# Shaping an antibody Fv against an anti-sigma factor antagonist

The target is the anti-sigma factor antagonist from Amycolatopsis: MPQAFATRWTREGSEVVVTIAGEVDLTTAPRVREAVKDARDSVAPVALTTVILDLSEVEHLDSLGLAVLVETAAECHSAEQALALVCPTPVVTRPLEMTGLDGILTITASLEEAREAARKYLSGKA

The starting Fv, with heavy (H:) and light (L:) chains each numbered sequentially, is: VH: QVQLVQSGAEVKKPGASVKVSCKASGYTSVSPGVNWMRQAPGQGLEWMGWIDIVRDKATYADKFQGRVTFTLDTSISTAYMELSRLRSDDTAVYYCARIDPVPKGFLYWGQGTLVTVSS VL: DVVMTQSPLSLPVTLGQPASISCRSSQSLDQLVPINFLHWYLQKPGQSPQLLIYLVSNRASGVPDRFSGSGSGTDFTLKISRVEAEDVGVYYCMQNVGLPPTFGQGTKLEIK

Here is the predicted structure of the unmutated complex.
Amino acid sequence: MPQAFATRWTREGSEVVVTIAGEVDLTTAPRVREAVKDARDSVAPVALTTVILDLSEVEHLDSLGLAVLVETAAECHSAEQALALVCPTPVVTRPLEMTGLDGILTITASLEEAREAARKYLSGKA
Amino acid sequence: QVQLVQSGAEVKKPGASVKVSCKASGYTSVSPGVNWMRQAPGQGLEWMGWIDIVRDKATYADKFQGRVTFTLDTSISTAYMELSRLRSDDTAVYYCARIDPVPKGFLYWGQGTLVTVSS
Amino acid sequence: DVVMTQSPLSLPVTLGQPASISCRSSQSLDQLVPINFLHWYLQKPGQSPQLLIYLVSNRASGVPDRFSGSGSGTDFTLKISRVEAEDVGVYYCMQNVGLPPTFGQGTKLEIK
Repeated sequence: MPQAFATRWTREGSEVVVTIAGEVDLTTAPRVREAVKDARDSVAPVALTTVILDLSEVEHLDSLGLAVLVETAAECHSAEQALALVCPTPVVTRPLEMTGLDGILTITASLEEAREAARKYLSGKA
Repeated sequence: QVQLVQSGAEVKKPGASVKVSCKASGYTSVSPGVNWMRQAPGQGLEWMGWIDIVRDKATYADKFQGRVTFTLDTSISTAYMELSRLRSDDTAVYYCARIDPVPKGFLYWGQGTLVTVSS
Repeated sequence: DVVMTQSPLSLPVTLGQPASISCRSSQSLDQLVPINFLHWYLQKPGQSPQLLIYLVSNRASGVPDRFSGSGSGTDFTLKISRVEAEDVGVYYCMQNVGLPPTFGQGTKLEIK
């Protein structure tokens, strides 16, 4: 039984974690974009340091979903915020590798790894 | 202000190997990986592959698969490219480069390392 | 592999005049992801390449506004509104939407 599409997000201090489940395609990619925007807007821009997109429950990711990831990366970078992706499955890593986006986006296997990558990014901005 | 500093020029004989280093200094944690390119004399740029710093995973261009190895020493912020079984057409300037985390292409480049392969 | 074809390969220009460089890809760069991952580099004599324009039309930090980029799909253009002496070098377009990333063959800009 396919998992229904869902987004949720949590905030902890200067970090937001956006969790996406189900299929990301033409009909759902706008909802992913909206969830990311809502999460980032929940923290004042000067206080937000870290955005994590948890894609561990994504069952399909098409080109529109990939575009949302790239847009998010561009926005986070211009705001000097760390971005890391949690991508433990080939459902997400394969499309990223096929498009070369794994060379551009920070891909990790777990939430703990994503936090570590974000901390390293932020410390390098001293 | 990120600076990538590469090891010095090398002269090698056919059949040998070369190992080029690329040390990051200054503000260094802005991209997921180190890319390697080369440029033969009077020619254009050729991508050789990259190594993901976070996953410690190398991807090699098909042309170099089996002859090139990328490694990292994160304790000294240094990436390495080793090319084996050198031949005269491997004579080139080898560059390391890094992407800004935003998909801006290769923003930071090393100064280049000339490798000359001659008998 | 995506083949990037530049024209012209040699571009002599009088100081103060405009210059235009074309880059054409063998397949659409916005087909896999609807974003054109097309970038322009300048390699000045004796130097490493430096980024000029990213994602078709965005100037890299410190790049003068006389440089502009445009295009989509398979056809892209770099323009210099008024060429200055410091603009001499070889210009490359590059795509990185698929593997491997590939460069155009280069356009050598010279002052005549």

Every statement about binding here is inferred from predicted structures, and nothing was measured.

## The light-chain loops and CDR-H3

Problem 1. What does the double replacement H:P103H/L:L32Y do to the starting design?

Solution. The predicted effect is strongly negative. Originally, H:P103 rests against target V70 and I104, and L:L32 against T99 (target residues carry no prefix). The variant cannot be placed reliably on the target, so its contacts are unknown and neither replacement can be singled out. The starting design stays.

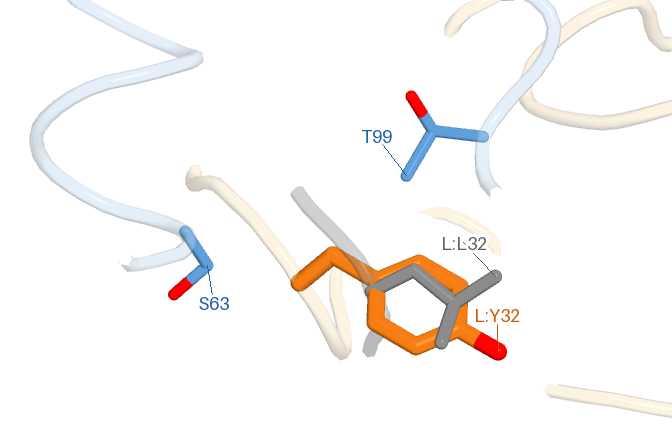
L:L32Y is laid onto the earlier design's pose, with the old side chain gray, the new one orange, and target S63 and T99 blue. In every panel, a dashed line is a polar contact in that particular model; the text goes by what most predictions agree on, which may be fewer bonds.

Problem 2. How does L:V33L/L:G98Y fare?

Solution. Computed binding goes down sharply, and the pair is dropped. L:V33 in CDR-L1 nestles against L66, A67 and T99, while L:G98 in CDR-L3 just grazes M98 and T99. The variant has no dependable binding geometry. A tyrosine may not fit where glycine sits, but this step cannot separate the replacements.

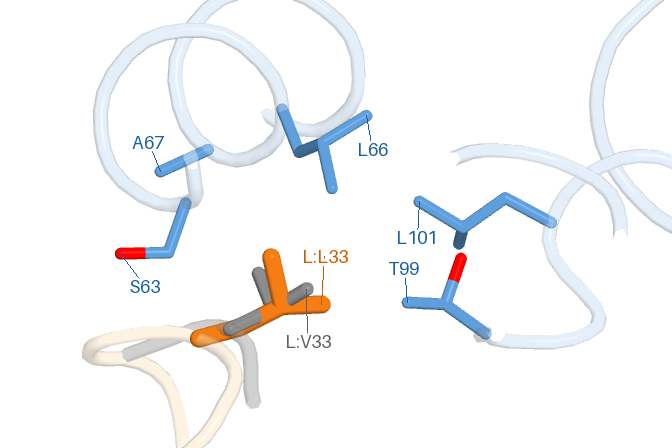
L:V33L is shown with target S63, L66, A67, T99 and L101.

## CDR-H2 and the acidic patch

Problem 3. What follows from H:R55Y alone?

Solution. The variant is a far poorer predicted binder, so arginine stays. H:R55 forms salt bridges with E97 and D102 and lies against I107. With tyrosine, no trustworthy complex emerges, plausibly because a neutral ring cannot supply the positive charge that complements this patch.

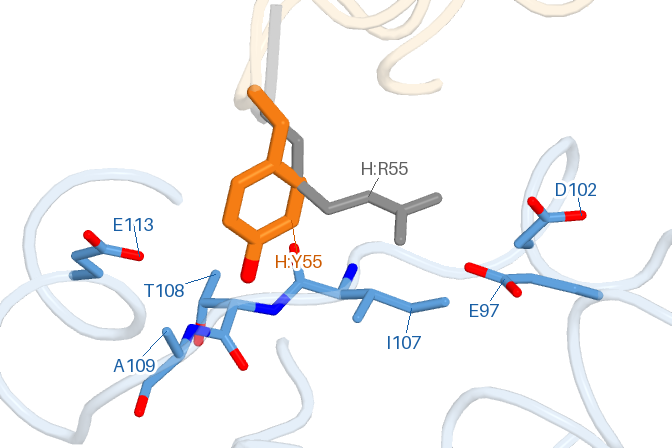
H:R55Y is laid onto the earlier design's pose, near target E97, D102 and I107.

## CDR-H1 and its surroundings

Problem 4. What does adding a methyl group through H:G33A do?

Solution. It is predicted to be helpful, and this becomes the best design so far. Glycine has no stable target contact, whereas alanine meets G103. Nearby, H:S31 gains contact with I104 and H:W50 with G100, although H:P103 leaves V70 and I104. The methyl probably fills space beside a target residue that has no side chain.

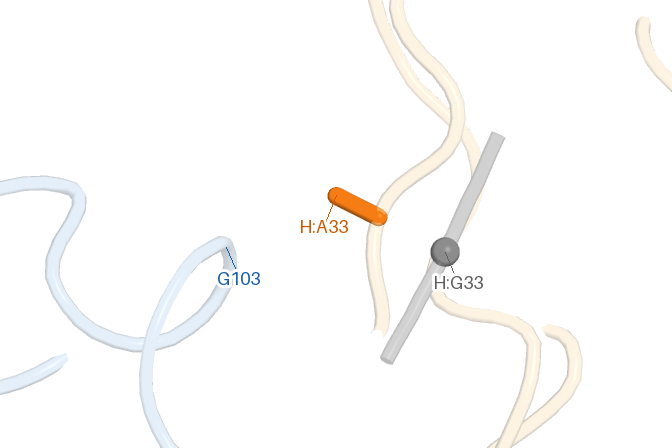
H:G33A is shown with target G103.

Problem 5. With that alanine in place, how does H:S29F/H:K104T compare?

Solution. Computed binding goes up, and both replacements are carried forward. H:F29 keeps serine's contact with Y121 but gives up the hydrogen bond to its backbone. H:K104 lies against V70 and I104, while threonine makes no lasting contact at this step. Either an aromatic partner for Y121 or removing a charge from a hydrophobic surface could explain the gain.

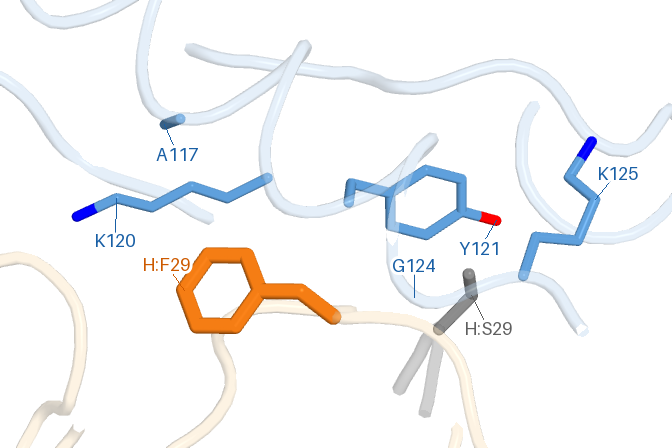
H:S29F is shown with target A117, K120, Y121, G124 and K125.

## CDR-L1 and the heavy-chain loops

Problem 6. What happens with L:P34Y?

Solution. It is computed to be highly unfavorable and is discarded. L:P34 fits against S63 and A67 on a target helix, and the tyrosine variant has no reliable placement. Proline's compact ring may both suit that surface and hold the loop in shape.

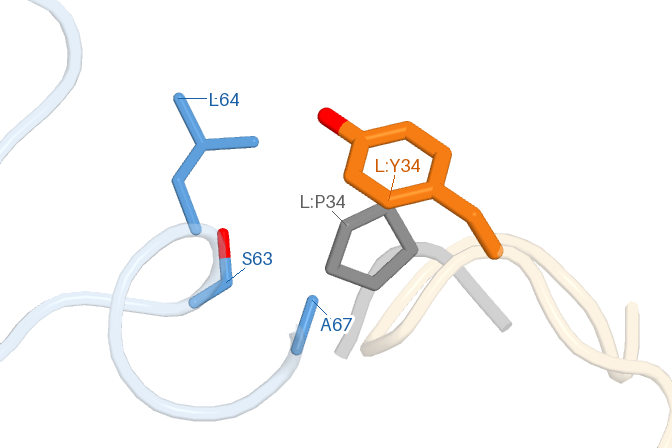
L:P34Y is shown with target S63, L64 and A67.

Problem 7. How do two new aromatic rings, H:I53F/L:L32Y, affect the design?

Solution. The predicted effect is large and negative, so neither is kept. H:F53 reaches A126, where isoleucine has no regular partner. L:Y32, however, only skims S63, L66 and T99, losing leucine's snug fit against T99. The backbone hydrogen bond between L:G98 and T99 also disappears, suggesting that this region has loosened.

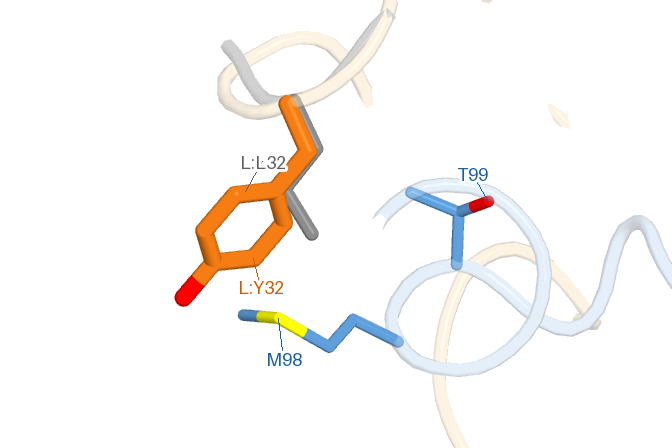
L:L32Y is shown with target M98 and T99.

Problem 8. What about H:S31F/L:L32Y?

Solution. This is a much poorer predicted binder and is set aside. H:S31 has no persistent contact in the best design so far. Phenylalanine there reaches H77 and Y121, and H:P32 gains G103. Meanwhile H:F29 loses Y121, H:V54 loses T106, and H:D100 loses its hydrogen bond to H77. The new ring may displace existing partners, while L:Y32 again makes only glancing contact.

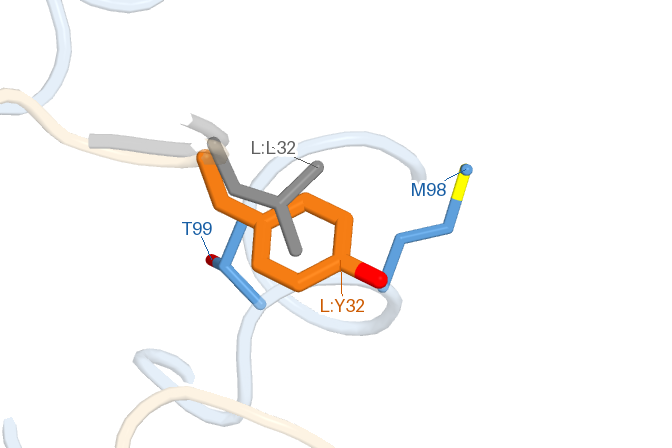
L:L32Y appears beside target M98 and T99.

Problem 9. Where does H:V30T/L:L32Y lead?

Solution. Computed binding goes down steeply, and the pair is rejected. H:V30 and its replacement both merely brush Y121. H:F29 gains H77 and K125, and H:S31 hydrogen-bonds to the backbone of G103, but L:Y32 hardly reaches S63 and T99. The recurring loss of packing at T99 casts suspicion on the tyrosine.

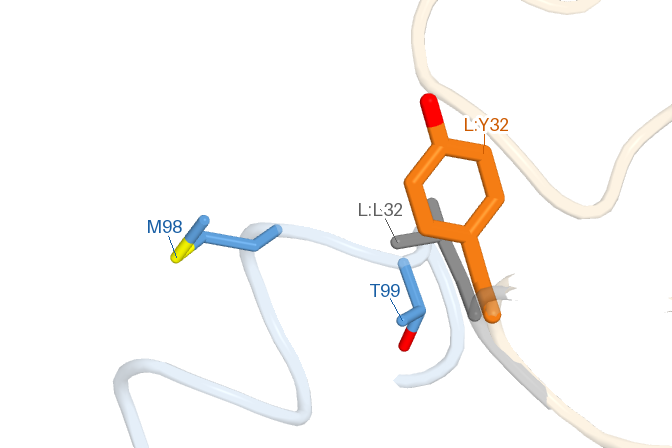
Target M98 and T99 are drawn around L:L32Y.

Problem 10. What is the effect of H:V30T/L:V33I?

Solution. The pair is predicted to be very harmful and is not adopted. H:T30 remains at the fringe of Y121. L:I33 keeps valine's contacts with L66, A67 and T99 and adds L101. These contacts do not explain the decline.

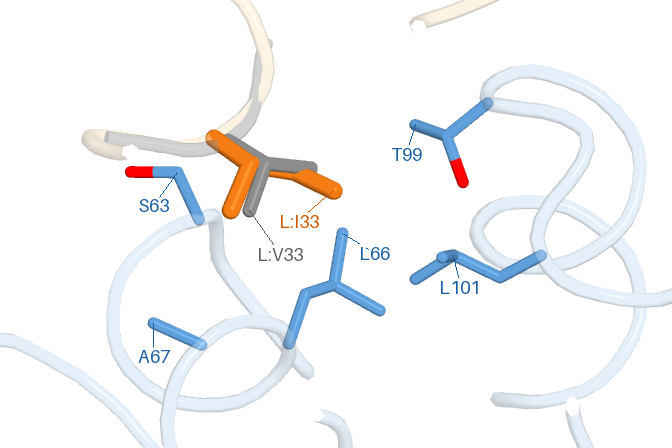
L:V33I is shown with target S63, L66, A67, T99 and L101.

Problem 11. How does H:I53F/L:V33I turn out?

Solution. It is computed to be strongly unfavorable, leaving the best design so far unchanged. L:I33 again adds L101, and H:F53, like the isoleucine it replaces, holds no consistent contact. Elsewhere H:V54 loses T106 and H:P101 loses H77, so the cost may be indirect.

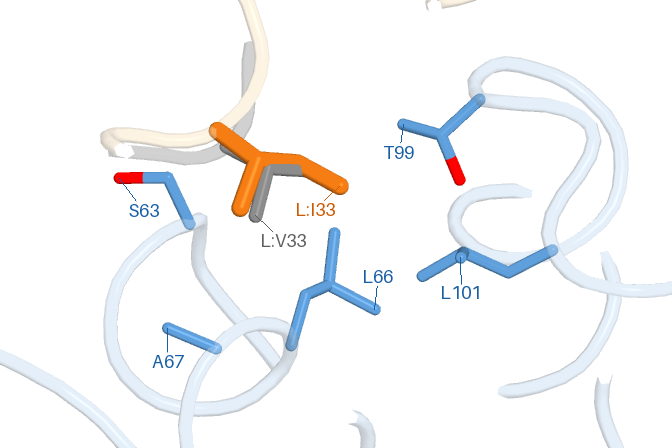
L:V33I appears among target S63, L66, A67, T99 and L101.

Problem 12. What if the neighboring replacements L:L32Y/L:V33I come together?

Solution. Computed binding goes down by a wide margin, so this variant is dropped. L:I33 reaches L101, but L:Y32 leaves T99 and only grazes S63. H:V54 loses T106, and the backbone hydrogen bond from L:G98 to T99 breaks, as in step 7. Tyrosine again seems ill suited to leucine's place.

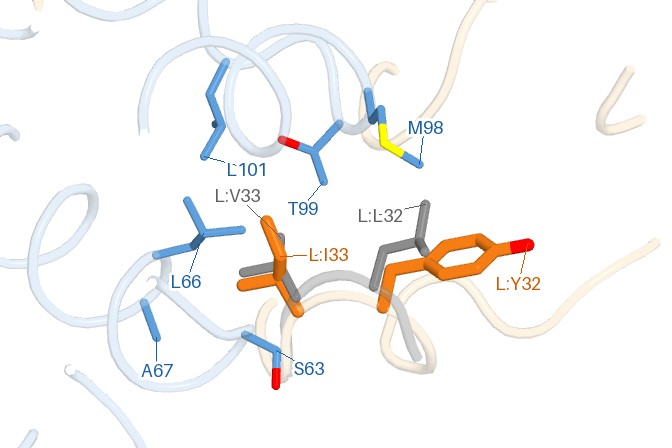
L:L32Y/L:V33I is shown with target S63, L66, A67, M98, T99 and L101.

Problem 13. Further along CDR-L1, what does L:P34V/L:F37Y do?

Solution. The result is a far poorer predicted binder, and both original residues stay. L:P34 contacts S63 and A67, and L:F37 sits against hydrophobic V70 and L101. The variant's position on the target is uncertain. Losing proline's rigidity or burying a hydroxyl could each be responsible.

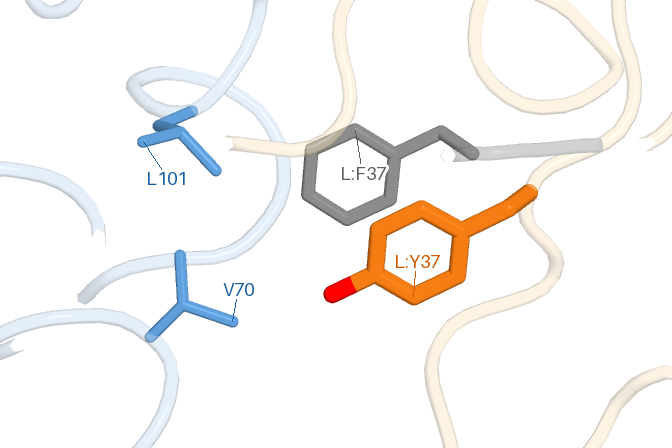
L:F37Y is shown with target V70 and L101.

## Around target Y121 and D102

Problem 14. What comes of H:F29S/H:D52E, which restores a serine and lengthens an acidic side chain?

Solution. The pair is predicted to be harmless, but brings no clear gain and is not kept. H:S29 still contacts Y121 and hydrogen-bonds to the backbones of K120 and Y121. H:E52 presses against D102, which aspartate only brushes, bringing like charges close, and H:V54 gains E113. The hydrogen bonds may offset the repulsion, or both changes may matter little.

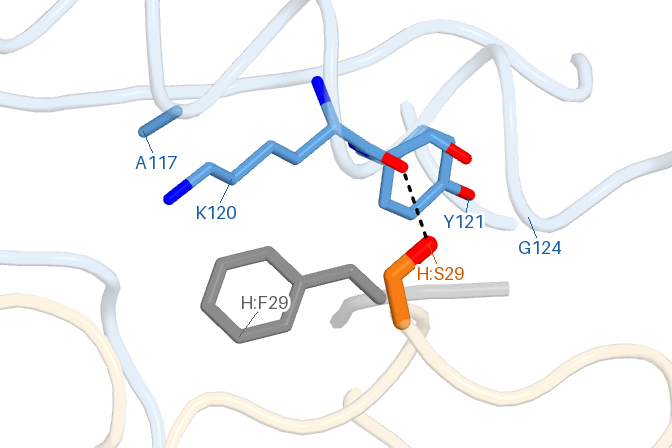
H:F29S is shown with target A117, K120, Y121 and G124.

## CDR-H3 and CDR-L1

Problem 15. How does H:P103H/L:V33I compare with the best design so far?

Solution. It is a far better predicted binder, and both replacements are carried forward. L:I33 adds L101 to L66, A67 and T99, while neither H:P103 nor H:H103 steadily touches the target here. H:F29 gains K125 and H:P32 gains T106, as H:V54 loses T106 and H:I99 loses I104.

Isoleucine makes the same contacts in steps 10 to 12, so reaching L101 cannot alone explain the gain. Histidine may reshape CDR-H3 favorably in this background, but the credit belongs to the pair.

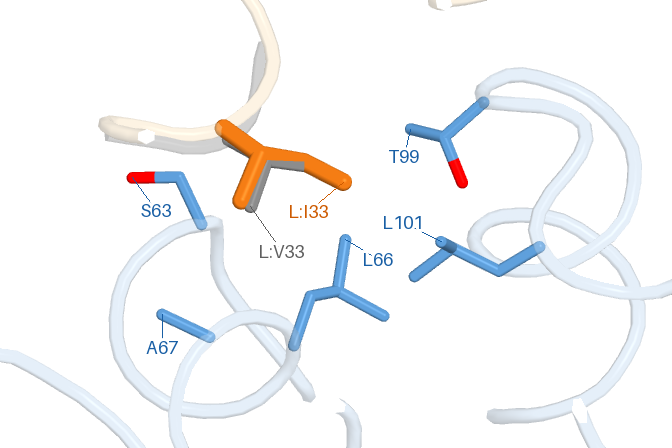
Target S63, L66, A67, T99 and L101 are drawn around L:V33I.

## The edges of CDR-H1 and CDR-H2

Problem 16. What do two threonines, H:V30T/H:I53T, contribute?

Solution. The predicted effect is about neutral, and the pair is not retained. H:T30 skims Y121 just as valine does. H:T53 gains a backbone hydrogen bond with K120, where isoleucine has no firm contact. Such a bond may add little if it merely replaces one to water.

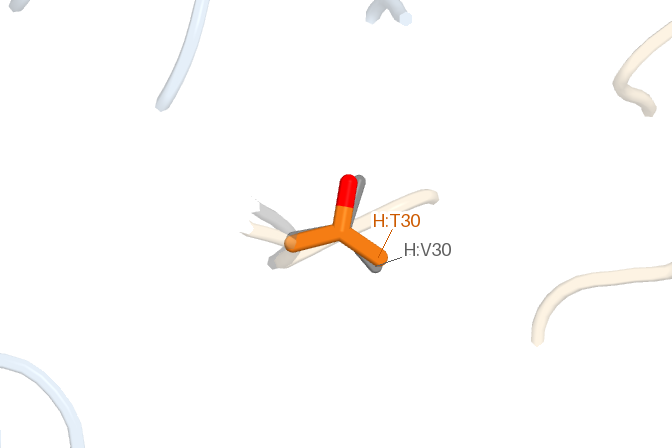
H:V30T is shown with no target residue close enough to be drawn.

## The whole interface

The best design overall comes from step 15 and carries H:S29F/H:G33A/H:P103H/H:K104T/L:V33I. It is a far better predicted binder than the start, with a confidently modelled interface.

Its sequence is: VH: QVQLVQSGAEVKKPGASVKVSCKASGYTFVSPAVNWMRQAPGQGLEWMGWIDIVRDKATYADKFQGRVTFTLDTSISTAYMELSRLRSDDTAVYYCARIDPVHTGFLYWGQGTLVTVSS VL: DVVMTQSPLSLPVTLGQPASISCRSSQSLDQLIPINFLHWYLQKPGQSPQLLIYLVSNRASGVPDRFSGSGSGTDFTLKISRVEAEDVGVYYCMQNVGLPPTFGQGTKLEIK

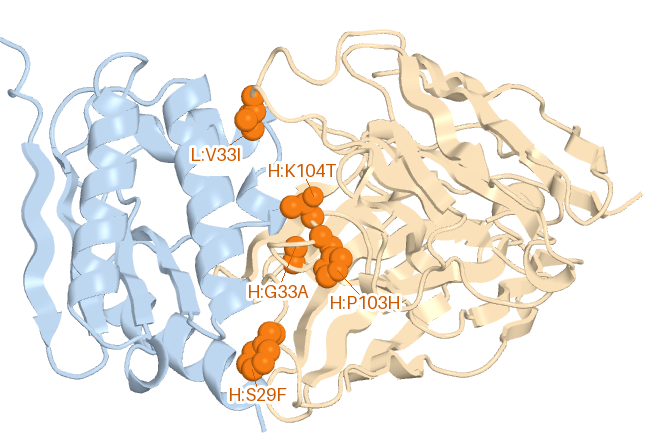
The final complex shows the target in pale blue, the binder in pale orange, and side chains that differ from the start as orange spheres.

On the heavy chain, the predictions favor positive charge facing the acidic patch, with H:R55 pairing with E97 and D102 and H:K57 with E97. They favor a small alanine, H:A33, against G103, beside H:W50, which covers G100, D102 and G103. H:F29 lies along Y121, G124 and K125, although serine does about as well there when paired with H:D52E. H:D100, H:P101 and H:V102 gather around H77, but no step tests them.

On the light chain, the predictions favor nonpolar side chains along the target helix from S63 to V70: L:I33, L:P34, L:I35 and L:F37. They also favor keeping L:L32, and L:G98 with its backbone hydrogen bond to T99. L:V33I is computed to be favorable only together with H:P103H, so the two are best carried as a pair.

The clearest replacements to avoid are H:R55Y and L:P34Y, each predicted to be very harmful alone. Every variant with L:L32Y also fares much worse, as do those with H:S31F, H:I53F, L:F37Y or L:G98Y, though none of these is tested alone. Overall, the predictions favor preserving the salt bridges and the close fit around T99 to I104, and they seldom reward extra aromatic bulk.